Q: The target is a pentapeptide repeat-containing protein from Odoribacteraceae, possibly a single domain of it: MAFYDVLFKECKLTGTDFSSCNLFSSFRFGQCQMRYVNFRKMKMIKTSFTMCDMAGADFANANLQGSFFGQCDLSGAMFHNTDLTAADFSIAYNRVVIPGNNKLKNAVFSRFNIEGLVVHLGIKLKG

The starting design is an 84-residue minibinder: SSRPKARLLESSDDRFRYEVEYNGKIFIFELERFPDDPNSYDVAVYLEGADEPIHIFVAKVSEKHLEKFVKYMARILSHNPAAQ

Predicted complex (target, then binder):
């Protein structure tokens, strides 16, 4: 249960290591610079990211159940052993690459950005 | 690992200023209460001696927990390269 509800607005958080913080907080992020941010092992259930540059963000072993990634750049973001149950990527920018070692039940994608679920398999797509 | 040490420098009905020392770094937190939501604050964080904040954010937190909150945030923000 979070004690604090924090909205980072237009913050420069590039490279910030949040993995040392696993206590009572609810974070939301809007219009933040968050390249290479470290969210490893964090409990981030129903966390909202809106209009954030999250290229290279590290979500390995994180719990992102029900989280929302609205108009976010997730190029090169790392999802490994990540719980993405019911997470919403339907309006994320760019291809979001999510390998098969993640929980994706009920995760939401647009039909135009599902390619990231399969490109790691080395297949070729025509269309 | 050290514990954050906080000191209240200034307070009024709607503004609070804390100094927080953590791992050899000193942060200044300036918190301004929303006019129409007494549990919400605009927060600006400065490195000691700086003219410009390194972070600005909104926090929903009760007044009685502000000291704990700024200590908590100082730990998180100390791992931001911009706080070097």
């Amino acid at each position: 249960m979070a004690f604090y509800d924090v909205l980072f607005k237009e913050c420069k958080l590039t490279g910030t290591d949040f993995s040392s913080c696993n206590l009572f907080s609810s974070f939301r992020f809007g219009q933040c610079q968050m390249r290479y941010v470290n969210f490893r092992k964090m409990k981030m259930i129903k966390t909202s990211f809106t209009m954030c540059d999250m290229a290279g963000a590290d979500f390995a072993n994180a719990n992102l159940q029900g989280s929302f990634f609205g108009q976010c750049d997730l190029s090169g973001a790392m999802f490994h052993n990540t719980d993405l149950t019911a997470a919403d990527f339907s309006i994320a920018y760019n291809r979001v690459v999510i390998p098969g070692n993640n929980k994706l039940k009920n995760a939401v994608f647009s039909r135009f950005n599902i390619e990231g679920l399969v490109v790691h398999l080395g297949i070729k797509l025509k269309g | 690992s050290s514990r954050p040490k906080a000191r209240l420098l200034e307070s009024s009905d709607d503004r609070f200023r804390y100094e927080v020392e953590y791992n050899g770094k000193i942060f200044i937190f300036e918190l301004e209460r929303f006019p129409d939501d007494p549990n919400s604050y605009d927060v600006a964080v400065y490195l000691e001696g700086a003219d410009e904040p390194i972070h600005i954010f909104v926090a929903k937190v009760s007044e009685k927990h502000l000291e704990k909150f700024v200590k908590y945030m100082a730990r998180i923000l100390s791992h931001n390269p911009a706080a070097q």

Where do they meet?

A: Every structure and binding effect described here is computed, not measured. Binder strand 5 pairs with the target's edge strand through backbone hydrogen bonds, from Val58 to target Leu7 and from Lys60 to target Asp5. Binder helix 1 covers a largely hydrophobic patch that includes target Tyr4, Val6, Phe8, Phe18, Cys21 and Phe27. The helix end and the following loop meet the target loop around Asp17.

Q: Taking this binder as the parent sequence, would Val61Leu make a stronger or a weaker candidate?

A: Neither; the prediction is about equivalent. Valine and leucine both rest against target Tyr4 from this binder loop, so the extra carbon seems to add little. The parent sequence stays.

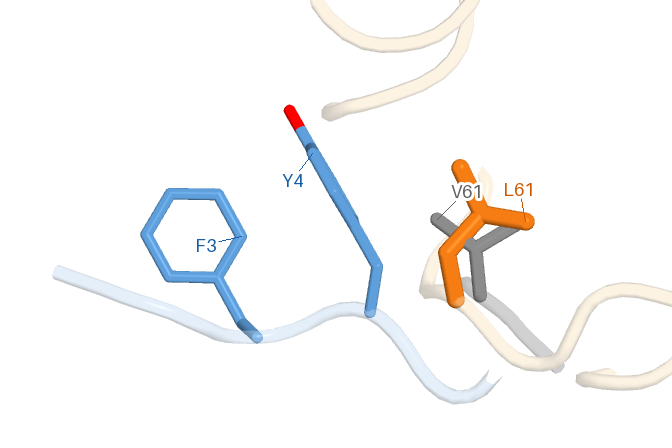
Binder Val61Leu beside target Phe3 and Tyr4, with the old side chain gray, the new one orange and target residues blue. Dashes in these pictures mark polar contacts in a single prediction; some don't hold up in repeat predictions, and the text doesn't count them.

Q: What's the likely effect of Lys68Val with Ile76Tyr?

A: Likely a large loss in binding, with no reliable pose. In the parent sequence's helix, Lys68 only grazes target Tyr4, while Ile76 nestles against target Phe18, Cys21 and Phe27. A bulky, polar-tipped tyrosine may not fit there, though the two replacements cannot be separated.

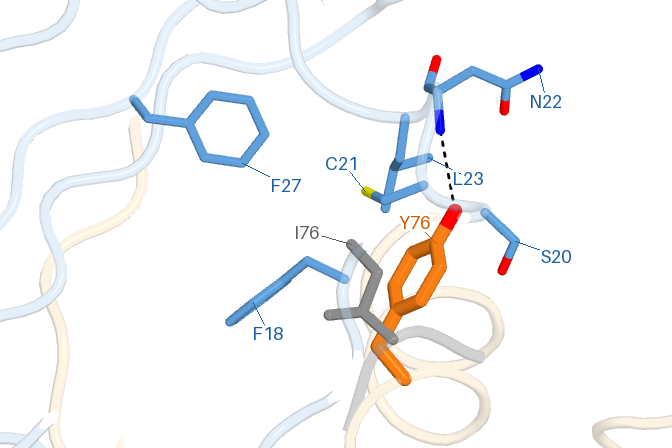
Binder Ile76Tyr near target Phe18, Cys21 and Phe27.

Q: Does Phe69Tyr make a better or a worse binder?

A: A far worse one, in the prediction, and its placement becomes uncertain. Phe69 lies in the helix against target Tyr4 and Val6. Tyrosine adds only a hydroxyl, which suggests this spot lacks either room or a hydrogen-bond partner for it.

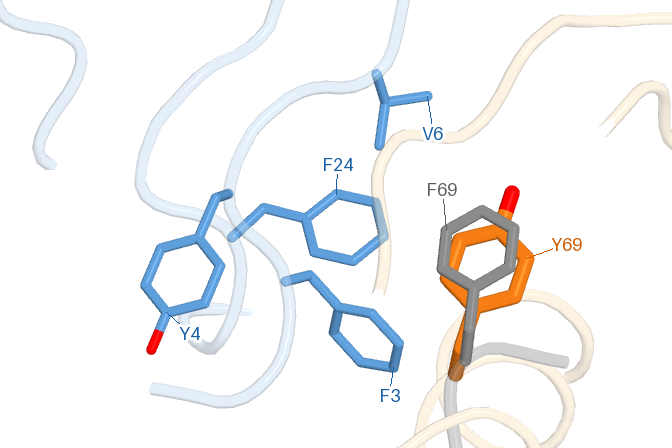
Binder Phe69Tyr among target Phe3, Tyr4, Val6 and Phe24.

Q: If a mutant with Asp42Thr and Phe69Met were built, would it beat the parent sequence?

A: Probably not; it is predicted to fall far short, without a dependable pose. Asp42, in binder strand 4, only brushes target Lys9. Flexible methionine may be a poor substitute for the flat ring against target Tyr4 and Val6, but Thr42 could contribute too.

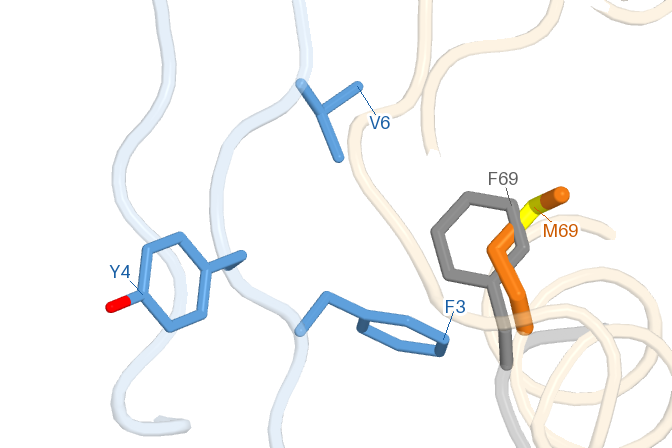
Binder Phe69Met near target Phe3, Tyr4 and Val6.

Q: What is expected of Phe69Tyr combined with Pro81Thr?

A: Binding is likely much impaired, and no convincing complex emerges. Pro81, in the loop after the helix, normally leans on target Gly15. Phe69Tyr alone already causes a large predicted loss, so all we learn about Thr81 is that it offers no rescue.

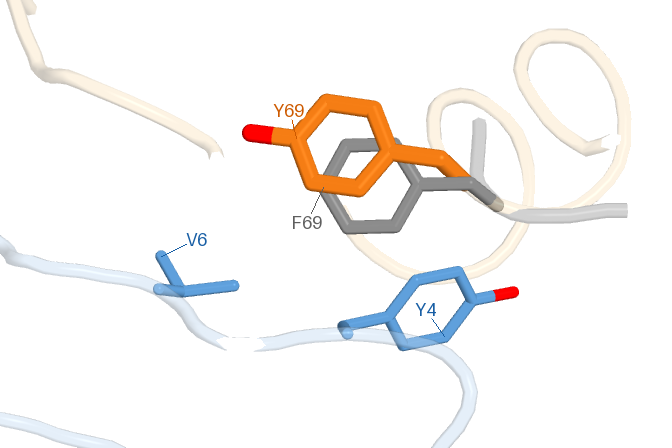
Binder Phe69Tyr beside target Tyr4 and Val6.

Q: Do Ser12Thr and Tyr72Gly push affinity up or down?

A: Neither direction, in the model. Binder loop position 12 has no steady target contact with either residue. Helix residue Tyr72 spans target Tyr4, Cys21, Leu23, Ser25 and Phe27 and hydrogen-bonds to Ser25, whereas glycine hardly reaches the surface. However, binder Phe69, Met73 and Ile76 all gain contact with target Phe24, which may compensate. The parent sequence is kept.

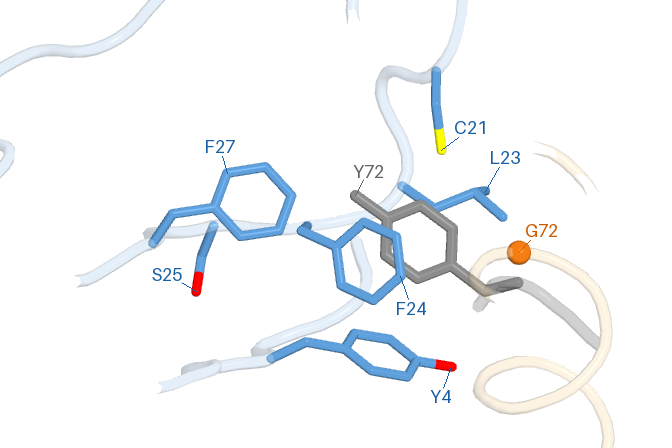
Binder Tyr72Gly facing target Tyr4, Cys21, Leu23, Phe24, Ser25 and Phe27.

Q: Would Asp42Pro with Phe69Arg give a stronger or a weaker candidate?

A: Much weaker, the prediction suggests, with no trustworthy pose. Arginine brings a charge to the spot where the ring meets target Tyr4 and Val6. Proline removes a backbone hydrogen-bond donor from strand 4 and could disturb the binder's own sheet. Either might be responsible.

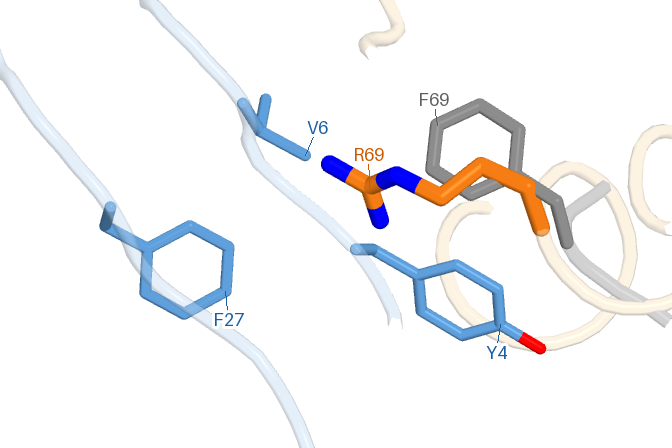
Binder Phe69Arg, laid onto the earlier design's pose, near target Tyr4, Val6 and Phe27.

Q: What's the likely effect of Phe57Tyr?

A: Likely a gain in binding, and the pose shifts. Phe57, in strand 5, lies against target Val6 and Phe8. Tyr57 instead rests on target Leu7 and forms the backbone hydrogen bond with it that Val58 makes in the starting design. Binder His55 now pairs with target Lys9, and Ile54 reaches target Phe8 and Cys11, though Phe69 loses target Val6. The strand appears to slip by one residue, perhaps because the hydroxyl suits the hydrophobic face less well. This mutant becomes the parent sequence.

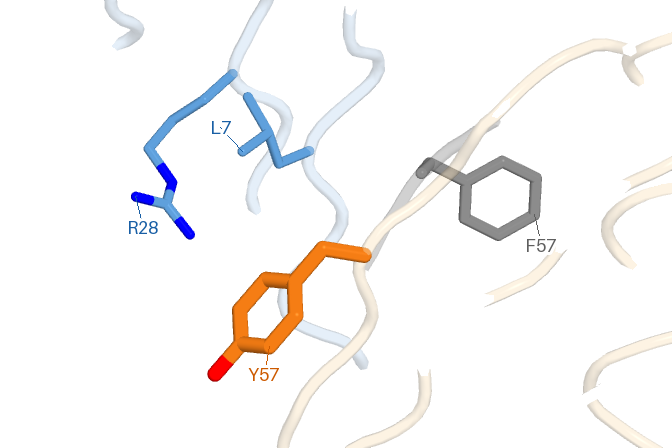
Binder Phe57Tyr near target Leu7 and Arg28, with the old binder laid onto the new pose.

Q: Do Asp51Tyr and Phe69Leu make a better or a worse binder?

A: A worse one, as modelled. Binder loop residue Asp51 forms a salt bridge with target Lys12, while tyrosine there finds no lasting contact. Leu69 still touches target Tyr4 and adds a backbone hydrogen bond to it. But binder Ile54 loses target Phe8, and His55 loses target Lys9. The missing salt bridge may loosen that end of the strand, though neither replacement is isolated.

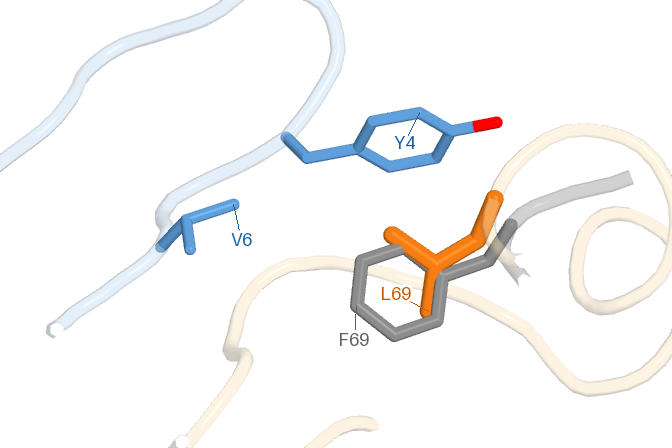
Binder Phe69Leu beside target Tyr4 and Val6.

Q: If Val58Gly were built, would it beat the parent sequence?

A: Probably not; it is predicted to fall far short. Val58 only skims target Tyr4, Asp5 and Val6, and glycine just Asp5, so direct contact explains little. Yet the Ile54 contact with target Phe8 and the His55 pairing with target Lys9 both vanish. Valine favors strands and glycine is flexible, so Val58 may help hold the strand in position.

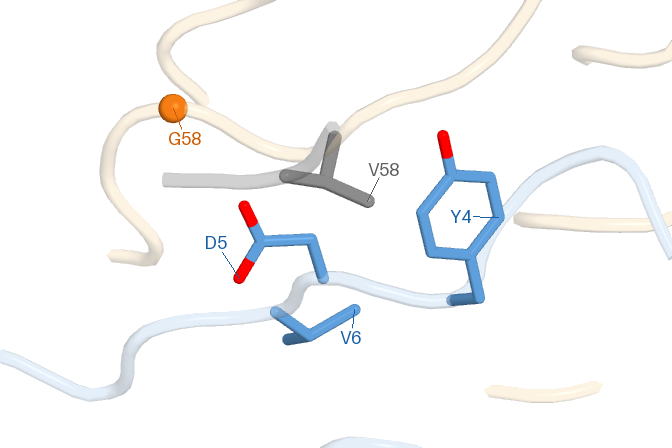
Binder Val58Gly opposite target Tyr4, Asp5 and Val6.

Q: What is expected of Tyr57Ile with Asn80Ser?

A: Binding is likely impaired. Ile57 touches target Phe8 instead of Leu7, and the strand appears to slip back: binder Val58 pairs with target Leu7, Ile56 pairs with target Lys9, and Ile54 loses target Phe8 and Cys11. In the loop, Ser80 touches target Leu13 but lacks asparagine's hydrogen bond to the target Lys12 backbone. Both changes may count.

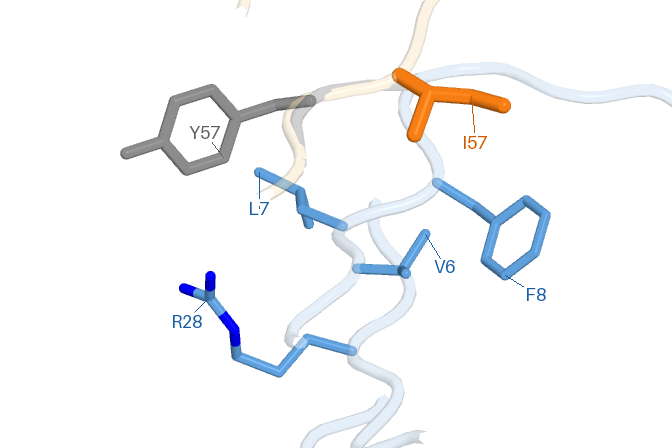
Binder Tyr57Ile near target Val6, Leu7, Phe8 and Arg28.

Q: Do Lys60Glu and Leu77Tyr push affinity up or down?

A: Far down, by prediction, leaving the pose unresolved. Binder loop residue Lys60 lies against target Asp5, so glutamate could bring like charges together. Helix residue Leu77 lightly touches target Phe8 and Leu13, where tyrosine might crowd the interface. Their shares are unknown.

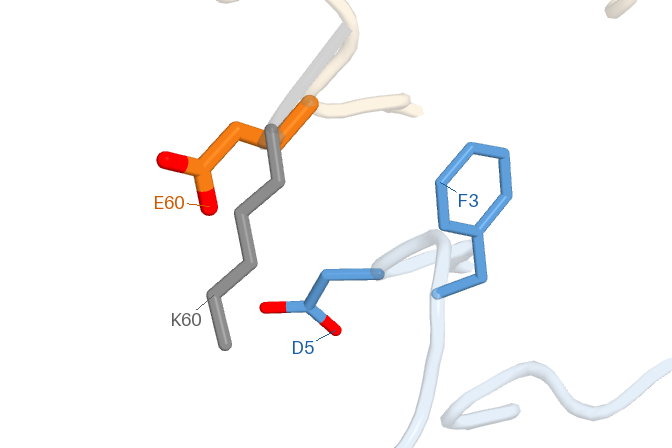
Binder Lys60Glu, laid onto the earlier design's pose, near target Phe3 and Asp5.

Q: Would Val58Leu with Asn80Ala be a stronger or a weaker candidate?

A: Weaker, the model suggests. Leu58 skims the same target residues as valine, but binder Ile54 loses target Phe8. Ala80 touches target Thr16 and has no side-chain amide to bond with the target Lys12 backbone. The loss could come from that missing bond, from leucine's weaker preference for strands, or both.

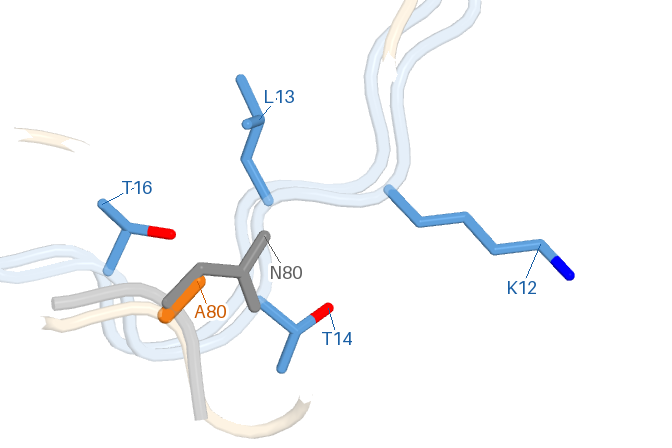
Binder Asn80Ala near target Lys12, Leu13, Thr14 and Thr16.

Q: What's the likely effect of His65Asp with His79Ser?

A: Likely a gain in binding. Both sit in the helix, where His65 has no steady target contact and Asp65 just grazes target Tyr4. His79 contacts target Asp17 and Ser20 and hydrogen-bonds to both. Ser79 gives up Ser20 but still touches Asp17 and bonds to its backbone. These contacts don't clearly explain the gain, and neither replacement can be credited alone. Both enter the parent sequence.

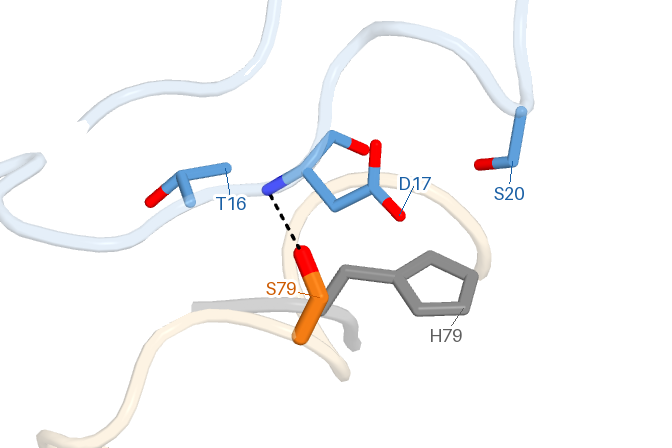
Binder His79Ser beside target Thr16, Asp17 and Ser20.

Q: Do Lys60Arg and Tyr72Gly make a better or a worse binder?

A: Neither; predicted binding stays comparable. Arg60 turns lysine's contact with target Asp5 into a salt bridge and touches target Tyr4. Gly72 gives up tyrosine's broad packing and its hydrogen bonds to target Leu23 and Ser25. Binder Val61 and Phe69 lose target Tyr4, while Val61 and Lys68 gain target Phe3. These changes may cancel, and the parent sequence stays.

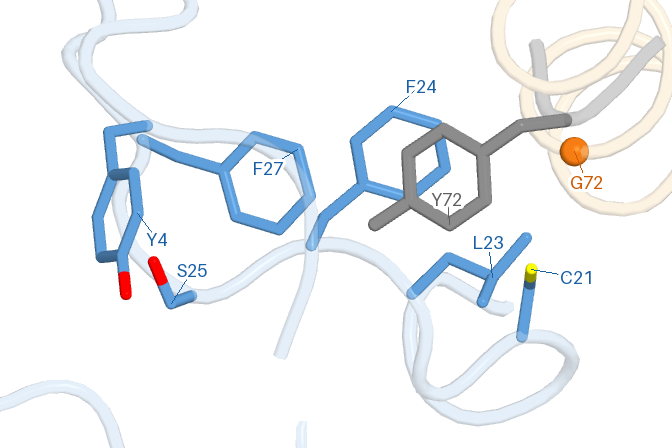
Binder Tyr72Gly near target Tyr4, Cys21, Leu23, Phe24, Ser25 and Phe27.

Q: If Val58Glu were built, would it beat the parent sequence?

A: Probably not; it is expected to fall short. Unlike the lightly touching valine, Glu58 forms a salt bridge with target Lys9 and pairs with target Leu7. But this restores the starting strand alignment, costing the Ile54 contacts with target Phe8 and Cys11 and the His55 pairing with target Lys9. The salt bridge apparently cannot repay that.

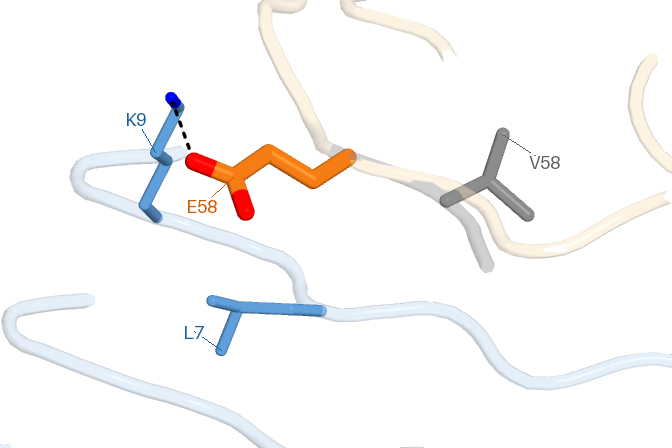
Binder Val58Glu near target Leu7 and Lys9, with the old binder laid onto the new pose.

Q: What is expected of Glu21Ala with Lys60Arg?

A: Binding is likely comparable, so neither is kept. Position 21, in binder strand 2, makes no steady target contact either way. Arg60 here rests on target Phe3 instead of Asp5, so arginine's salt bridge seems not to be dependable.

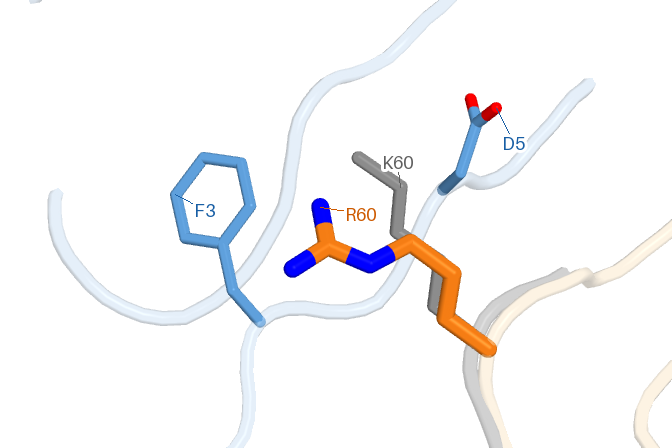
Binder Lys60Arg near target Phe3 and Asp5.

Q: Which design comes out best overall?

A: The one carrying Phe57Tyr, His65Asp and His79Ser, which has a confidently modelled interface and is predicted to bind far better than the start: SSRPKARLLESSDDRFRYEVEYNGKIFIFELERFPDDPNSYDVAVYLEGADEPIHIYVAKVSEKDLEKFVKYMARILSSNPAAQ

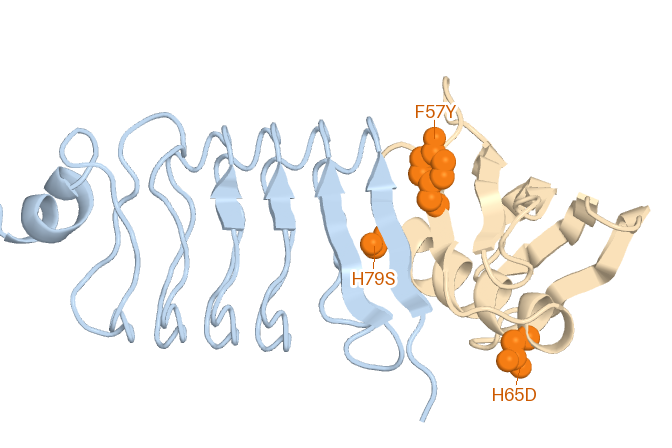
The final complex, with the target pale blue, the binder pale orange and side chains that differ from the start as orange spheres.

Q: What does this target want from a binder?

A: The predictions favor a strand whose backbone pairs binder His55, Tyr57 and Ala59 with target Lys9, Leu7 and Asp5, while Ile54 and Ile56 set hydrophobic side chains against target Phe8. Tyrosine at 57 and strand-forming valine at 58 appear to support this alignment.

Along the helix, they favor phenylalanine at 69 against target Tyr4, with nonpolar Met73 on target Phe8 and Ile76 on target Phe18, Cys21 and Phe27. Asp65 and Ser79 are favored as a pair. Asn80's amide and the charges on Asp51 and Lys60 look worth keeping, though their evidence comes only from double mutants. Position 61 accepts leucine, and Tyr72 seems replaceable despite its broad contacts.

The clearest things to avoid are tyrosine at 69 and glycine or glutamate at 58. Other replacements at 69, tyrosine at 76 or 77 and an acid at 60 are also suspect. In these predictions, a new contact is worth little if the strand pairing suffers for it.